Client: My target is PhnH, a subunit of alpha-D-ribose 1-methylphosphonate 5-triphosphate synthase from Pseudomonadota: MSPGLAGTPVAVAALAPGFADPVHAAQATFRRLLDAMARPGRVQTLDRASLQGLERTTPMAPATLAVLLALADADTRVWISPEVGRDPHQTDALVAYARFHTGMAVAHDVSSCEFAFALVGAACEDVLCRLNPGSDEAPEDGATLVIEAAGLDALEEPAGAEPPTQRLPGDGVWVRLTGPGIRHAHRLQVAGLDLGFWQQRAAAHLSFPRGIDLVFSCGEQLAALPRSTRVEILGHDRSV

My starting nanobody, numbered sequentially along the chain, is: EVQLVESGGGLVQAGGSLRLSCVASGIKLPKRPIAWYRQPPGNERDWVATIRKKNTDYADSVKGRFTVSRDNAKNTLYLQMNSLEPEDTATYYCWDQKRQIWGQGTLVTVSS

This is the structural model for those sequences.
């Protein structure tokens, strides 16, 4: 028992509301997330009815907050990156909000959480490296990392499609995804993730069944990239 | 080796019923969410139903006709399918998301 790690109690009257319709919104959010994990690399949009009450409630985008509210509970330890808020007070307020609505435990060390929430950026590579990837005996104990991105773009490759001979849109990194739940291949770009992040993620698949499951969120959208998915980095040369 | 094995598929006339089984081997069936998916011929896998904690959830297209249940003593997840229609024709899979395990699938063919 570690009661001294709980921190300062939060006054209930100061907190913003959660889901407007918690039972249905949590169920719909979980359904979308589960499907995103089953069919990786597809950008999914959460229902606006499910996100009602979450617009501009916290520093998190509605999809990010919905995932937090749907997944976290009294049996989960959650790490929230200090960078999610504009300043430490805003991040502390978000943590208090999350504890109130979910009953979650706060993980103060990223290595000890079941769920981690981060904002896209250079620190994501370090976070990915430090998360618990589970064990060969119990890979299900590995953490899930939710990254709030600046944008999500995806393309499905048809059967027999040749790799593109021209560079894909934008100046970010595109990846090609294959594996369970993908019929041929999907391509994904997560705005704000750099080459180093993707190199680490592609290499991490070598340790399967261990690894980190990834969820990307942006606005009202999400996509998932479970640890079972193979990642190939596509060219992103801007030599036009 | 940890595996999920589906069975109980077959040919059935529209309006009929089938019960599919998903038997876990190498581990006990987990208490965490387990889902049924189906893959119609030439299409992608679609979500059918989930059993999560004490709740079940169903795709709109099967709600009221399909029921998911679990028998922990037999290490088995069931999908009871009633009032089958030709559009239910598919290979049915069980899915353990946390372990990243799909079953091999069992084919259901519903004739008109």
């Amino acid at each position: 028992m570690s009661p001294g790690l709980a921190g300062t109690p939060v006054a209930v009257a100061a907190l913003a509301p959660g889901f407007a319709d918690p039972v249905h919104a949590a169920q719909a959010t979980f359904r979308r997330l589960l499907d995103a994990m089953a069919r990786p690399g597809r950008v999914q949009t959460l229902d606006r009815a499910s996100l009602q009450g979450l617009e501009r409630t916290t520093p998190m985008a509605p999809a990010t907050l919905a995932v937090l509210l749907a997944l976290a509970d009294a049996d989960t330890r959650v790490w929230i990156s200090p960078e999610v808020g504009r300043d430490p007070h805003q991040t502390d307020a978000l943590v208090a909000y999350a504890r109130f609505h979910t009953g979650m435990a706060v993980a103060h060390d990223v290595s000890s959480c079941e769920f981690a929430f981060a904002l896209v950026g250079a620190a994501c590579e370090d976070v990915l490296c430090r998360l618990n990837p589970g064990s060969d005996e119990a890979p299900e104990d590995g953490a899930t990392l939710v990254i709030e991105a600046a944008g999500l773009d995806a393309l499905e490759e048809p059967a027999g499609a040749e790799p593109p001979t021209q560079r894909l849109p934008g100046d970010g990194v595109w990846v090609r995804l294959t594996g369970p739940g993908i019929r041929h291949a999907h391509r994904l770009q997560v705005a704000g993730l750099d080459l180093g992040f993707w190199q680490q993620r592609a290499a991490a698949h070598l340790s399967f069944p261990r690894g980190i499951d990834l969820v990307f969120s942006c606005g009202e959208q999400l996509a998932a990239l479970p640890r079972s998915t193979r990642v190939e980095i596509l060219g992103h040369d801007r030599s036009v | 080796e940890v595996q999920l094995v589906e069975s109980g598929g077959g040919l059935v006339q529209a309006g009929g019923s089938l019960r599919l089984s998903c038997v876990a081997s190498g581990i006990k069936l987990p208490k965490r969410p387990i889902a049924w998916y189906r893959q119609p011929p030439g299409n992608e896998r679609d979500w059918v139903a989930t059993i999560r904690k004490k709740n079940t959830d169903y795709a709109d297209s099967v709600k009221g006709r399909f029921t998911v249940s679990r028998d922990n003593a037999k290490n088995t997840l069931y999908l009871q399918m009633n009032s089958l229609e030709p559009e239910d024709t598919a290979t049915y899979y069980c899915w353990d998301q946390k372990r990243q395990i799909w079953g091999q699938g069992t084919l259901v063919t519903v004739s008109s």

How does it sit?

Consultant: Every structure and outcome here is a computed prediction, untested by experiment. The binder's Trp95 and Gln97 rest on a target helix at Leu34 and Met37. Its CDR2 pairs charges with target Arg31 and Asp73, while CDR1 and CDR3 meet target Glu140. Each variant is compared with the incumbent, the best design so far.

Client: Binder Arg99 forms a salt bridge with target Glu140 and hydrogen-bonds to the Glu137 backbone. What about p.Arg99Leu?

Consultant: The calculation strongly disfavors it and finds no reliable pose. Leucine cannot make those polar bonds, and apparently nothing here compensates.

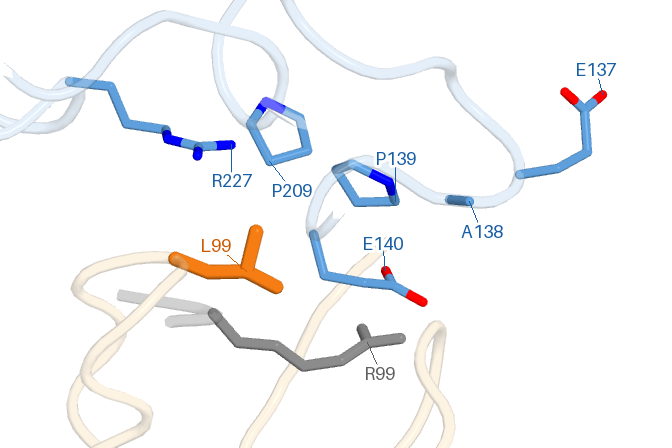
p.Arg99Leu near target Glu137, Glu140 and Arg227, with the old side chain gray, the new orange and target residues blue. These views use one predicted model apiece and draw its polar contacts as dashes; a bond that most other predictions lack is treated as absent in the text.

Client: And reversing that arginine's charge, with p.Arg99Glu?

Consultant: It too is strongly disfavored, with no dependable placement. Target Glu140 probably repels the new acid.

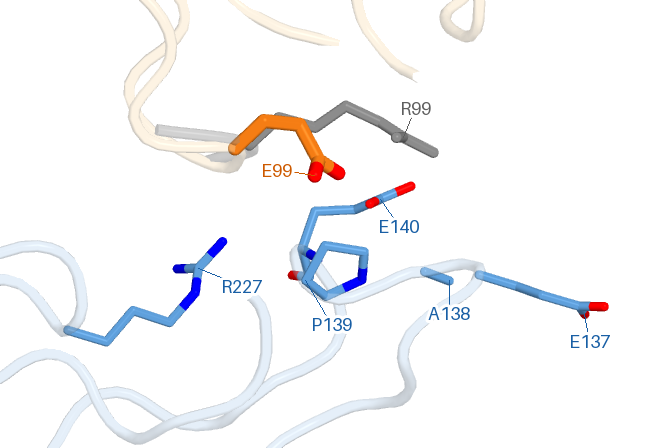
p.Arg99Glu, laid onto the earlier pose, near target Glu137 and Glu140.

Client: Binder Asp57 touches target Gln27 and pairs with Arg31. How does p.Asp57Pro fare?

Consultant: It is disfavored. Proline still touches target Gln27 but loses the salt bridge, which new charge pairs elsewhere seemingly cannot replace.

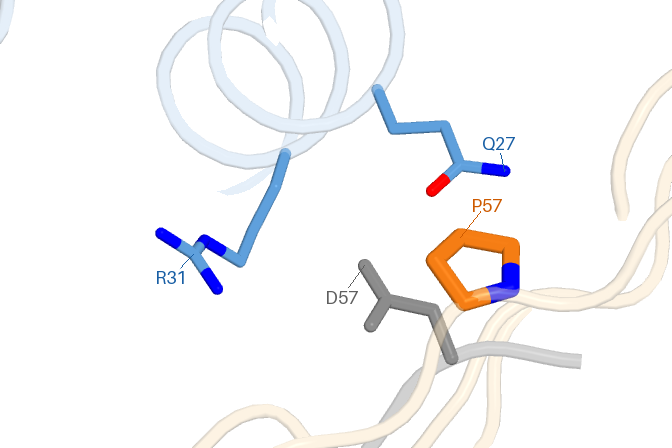
p.Asp57Pro beside target Gln27 and Arg31.

Client: What about p.Arg32Ser/p.Gln97Phe/p.Gln100Asn? Binder Arg32 pairs with target Glu140, Gln97 touches Leu34 and Met37, and Gln100 lies against Phe208 and Pro226 through Ser228.

Consultant: The combination is heavily disfavored. Without a trustworthy pose, contacts cannot say which swap is responsible.

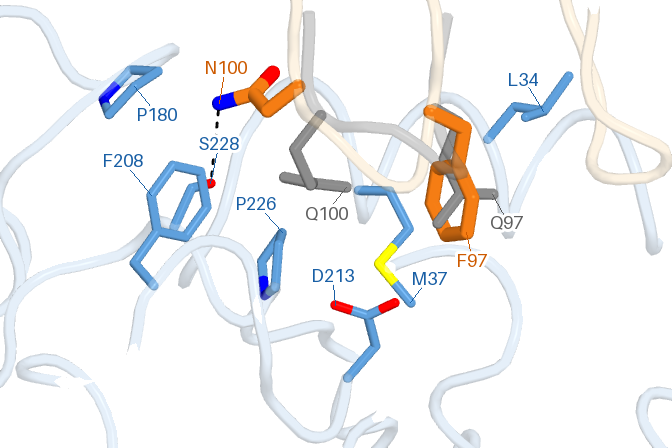
p.Gln97Phe/p.Gln100Asn near target Leu34, Met37, Pro226 and Ser228.

Client: And p.Arg99Leu/p.Gln100Asn, replacing partners of target Glu140 and Ser228?

Consultant: The calculation disfavors the pair, and the pose is uncertain. Losing the arginine's bonds may again go uncompensated.

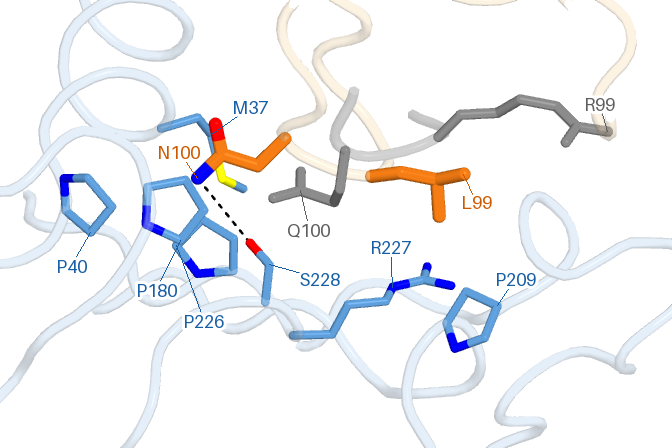
p.Arg99Leu/p.Gln100Asn near target Pro226, Arg227 and Ser228.

Client: Binder Arg32 and Lys98 both touch target Glu140, and the lysine's backbone bonds to Arg227. What does p.Arg32Tyr/p.Lys98Phe do?

Consultant: It is strongly disfavored, with no convincing pose. Removing both positive charges beside an acidic patch may be too costly.

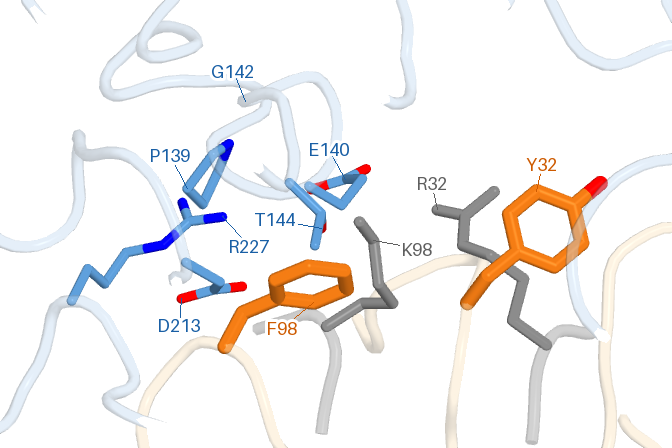
p.Arg32Tyr/p.Lys98Phe near target Glu140, Asp213 and Arg227.

Client: How about p.Gln97Phe/p.Arg99Leu/p.Gln100Asn? The old residues meet the target's helix, Glu140 and Ser228, respectively.

Consultant: This variant is strongly favored and becomes the incumbent. Phe97 nestles among target Phe30, Leu33, Leu34 and Met37. Leu99 lies against target Pro139 and Arg227, and Asn100 hydrogen-bonds to Ser228 and the Pro180 backbone.

The latter swaps were disfavored without Phe97, so it makes the difference here, probably by anchoring the loop on a hydrophobic patch. Context matters, since the earlier variant containing it was disfavored.

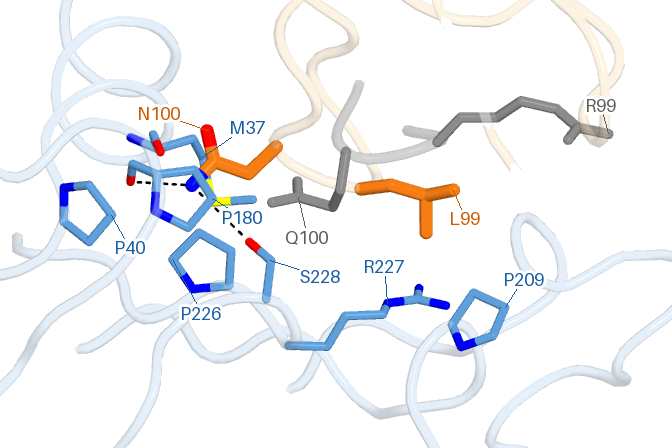
p.Arg99Leu/p.Gln100Asn near target Pro180, Pro226, Arg227 and Ser228.

Client: From there, what about p.Thr50Asp/p.Asp57Ser/p.Leu99Gly? Binder Thr50 touches target Leu34, Asp57 bonds to Gln27, and Leu99 covers Pro139 and Arg227.

Consultant: The calculation comes out strongly against it. Ser57 only grazes target Gln27, Gly99 keeps just a backbone bond to Arg227, and Asp50 puts charge against nonpolar Leu34. Any of these could contribute.

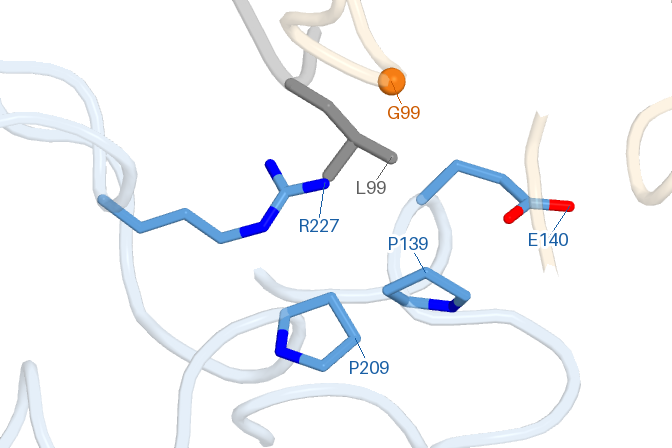
p.Leu99Gly near target Pro139 and Arg227.

Client: And p.Phe97Glu/p.Asn100Ile, changing the ring on the target's helix and the amide bonded to target Pro180 and Ser228?

Consultant: That is heavily disfavored, and no reliable pose emerges. An acid probably suits the hydrophobic patch poorly, and isoleucine lacks side-chain hydrogen bonding.

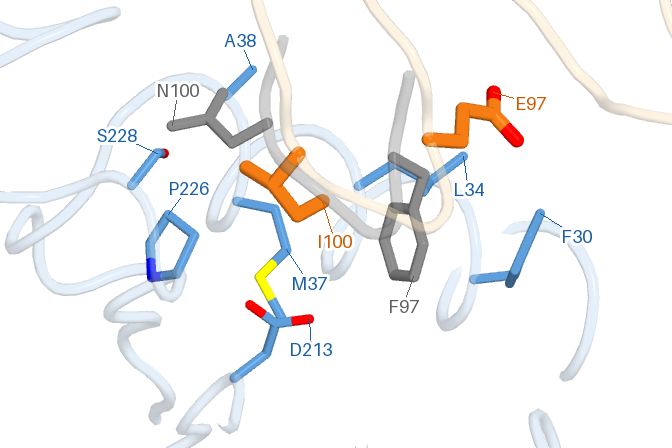
p.Phe97Glu/p.Asn100Ile near target Phe30, Leu34, Met37 and Ser228.

Client: Binder Pro33 rests on target Phe30. What happens with p.Pro33Thr?

Consultant: It is favored, giving a new incumbent. Threonine keeps that contact, while CDR2 loses bonds to target Leu71 and Asp75. The contacts don't explain the gain, though freeing the backbone from proline's ring might help.

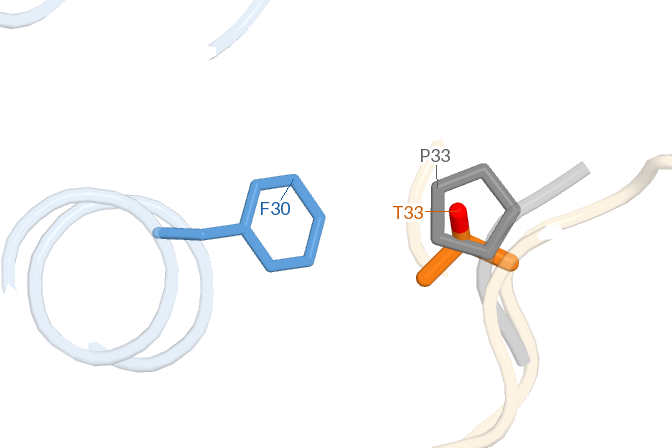
p.Pro33Thr beside target Phe30.

Client: What about p.Leu29Val/p.Arg32Ser? Binder Leu29 has no lasting target contact, and Arg32 pairs with target Glu140.

Consultant: The calculation favors it, so both swaps carry forward. Val29 stays off the target and Ser32 hardly reaches it. However, binder Ile27 now meets target Pro139, the binder's Lys28 backbone bonds to target Glu140, and binder Lys31 pairs with target Asp141. CDR1 seems to settle differently, though neither swap can be credited alone.

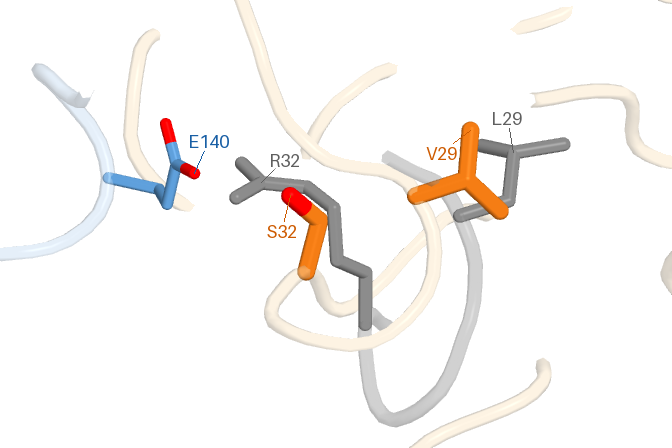
p.Leu29Val/p.Arg32Ser near target Glu140.

Client: And p.Thr33Ile/p.Thr50Phe/p.Tyr58Leu? Those threonines touch target Phe30 and Leu34, respectively, and the tyrosine's backbone bonds to target Arg31.

Consultant: This set is disfavored. Ile33 retains target Phe30 and Phe50 reaches it too, but Leu58 loses contact, and binder Lys98 parts from target Asp213. Those polar losses may outweigh the extra packing.

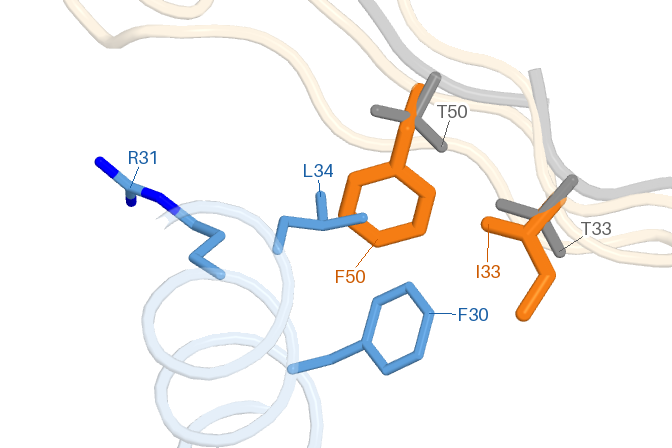
p.Thr33Ile/p.Thr50Phe near target Phe30, Arg31 and Leu34.

Client: Binder Asp57 now bonds to target Gln27 and Arg31, and Asn100 to the backbones of Met37 and Pro180. How does p.Asp57His/p.Asn100Val do?

Consultant: It is strongly disfavored. His57 merely brushes target Gln27, and Val100 touches Met37 and Pro226 without hydrogen bonds. Losing polar anchors at both sites is the likely cost.

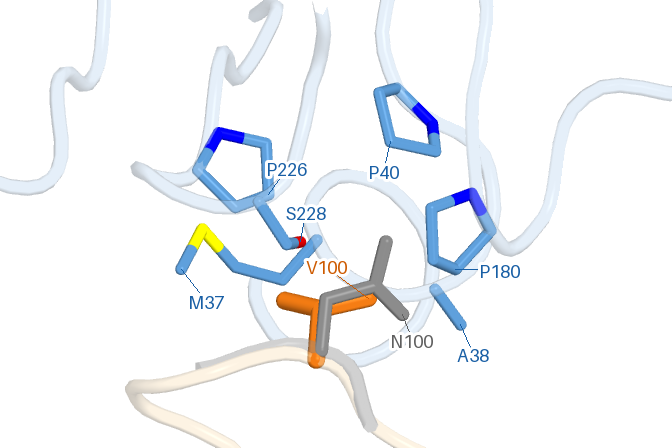
p.Asn100Val near target Met37, Pro180 and Pro226.

Client: What about p.Thr33Ser, at the contact with target Phe30?

Consultant: The calculation disfavors it. Serine scarcely reaches the ring, suggesting that threonine's methyl group provides useful packing.

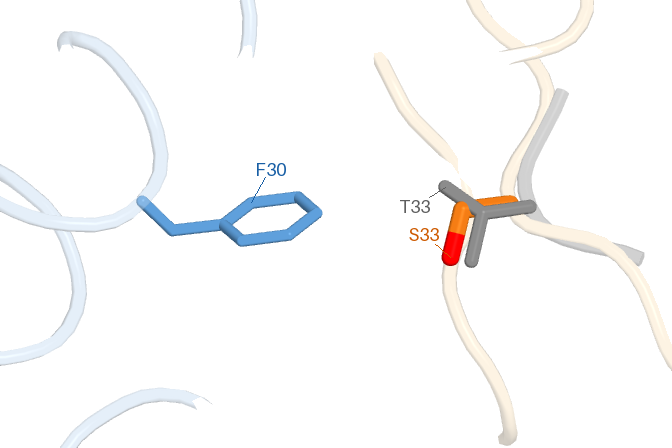
p.Thr33Ser beside target Phe30.

Client: And p.Phe97Met/p.Leu99Asn? Phe97 fills the patch on the target's helix, while Leu99 now touches target Pro139, Phe208 and Arg227.

Consultant: The pair is disfavored. Met97 reaches the same target residues, but Asn99 trades its packing for a hydrogen bond to Arg227, and CDR1 loses contacts. That lost packing may matter, though the swaps aren't separated.

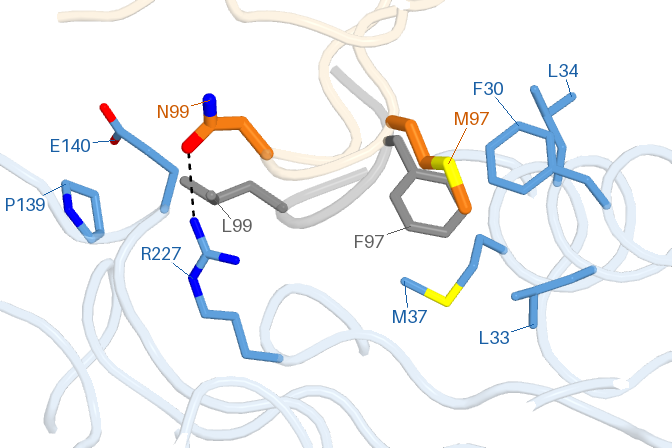
p.Phe97Met/p.Leu99Asn near target Phe30, Met37, Pro139 and Arg227.

Client: Binder Ile27 leans on target Pro139. What does p.Ile27Asn do?

Consultant: It is disfavored by the calculation. Asparagine makes no steady contact, and binder Lys28 loses its bond to target Glu140. A nonpolar side chain probably helps hold CDR1 here.

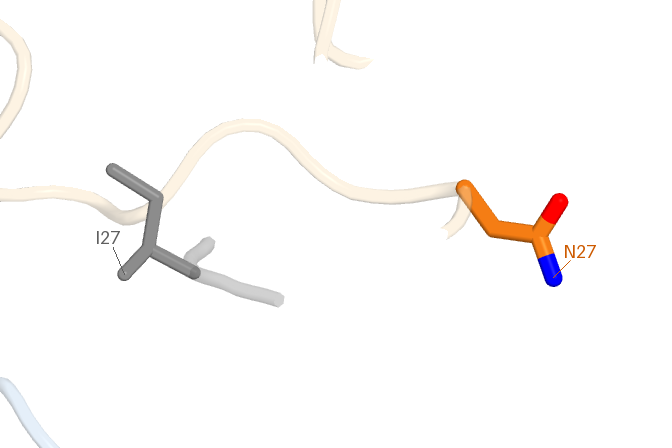
p.Ile27Asn, with the old binder laid onto the new pose and no target residue near enough to draw.

Client: And p.Leu99Asp, where leucine meets target Pro139, Phe208 and Arg227?

Consultant: The calculation strongly disfavors it. Aspartate gains a salt bridge with target Arg227 but sits near the like charge of Glu140 and gives up leucine's packing. Repulsion and lost nonpolar contact probably outweigh the new bridge.

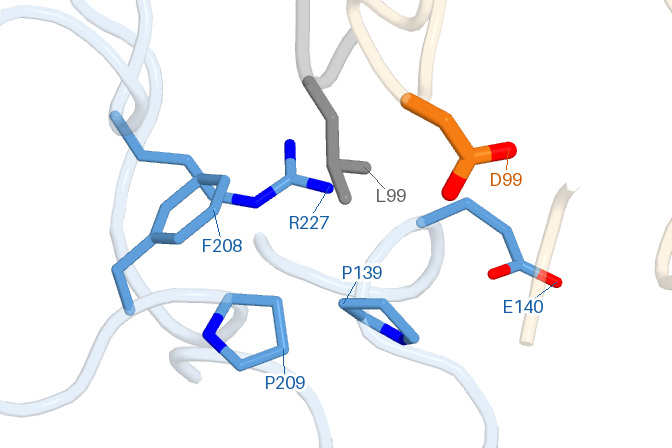
p.Leu99Asp near target Pro139, Glu140, Phe208 and Arg227.

Client: Which design comes out best overall?

Consultant: The incumbent, carrying p.Leu29Val/p.Arg32Ser/p.Pro33Thr/p.Gln97Phe/p.Arg99Leu/p.Gln100Asn, is strongly favored over the start, and its interface is predicted with confidence: EVQLVESGGGLVQAGGSLRLSCVASGIKVPKSTIAWYRQPPGNERDWVATIRKKNTDYADSVKGRFTVSRDNAKNTLYLQMNSLEPEDTATYYCWDFKLNIWGQGTLVTVSS

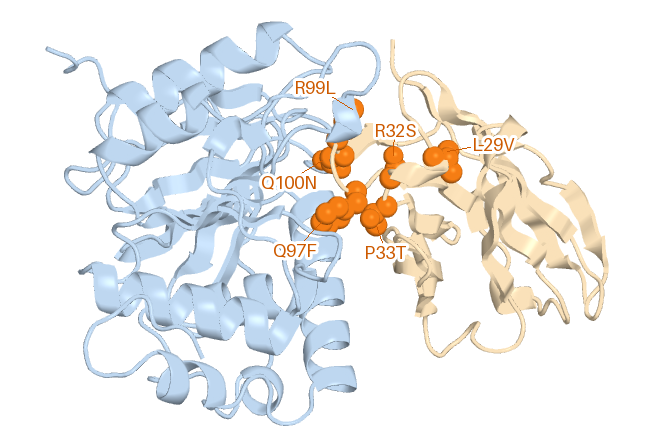
The whole final complex, with the target pale blue, the binder pale orange and side chains that differ from the start as orange spheres.

Client: So what does this target want from a binder?

Consultant: The predictions favor hydrophobic cover for the target's helix from Phe30 to Ala38, supplied by binder Trp95 and Phe97, with Thr33 at the edge. With Phe97 present, they favor leucine at binder position 99, against target Pro139 and Phe208. Nonpolar binder Ile27 also suits target Pro139.

Around that core, they favor matched polar partners: binder Asp57 for target Gln27 and Arg31, and binder Asn100 for the target backbone at Met37 and Pro180. Binder Lys31, Lys53 and Lys98 pair with target Asp141, Asp73 and Asp213, respectively.

They argue against an acid at binder position 99, serine at 33 and asparagine at 27. Variants removing Asp57 or making position 100 nonpolar are also disfavored, although most of that evidence comes from combined swaps. Judge each swap in context, because both Leu99 and Ser32 appear in disfavored variants as well as in the best design.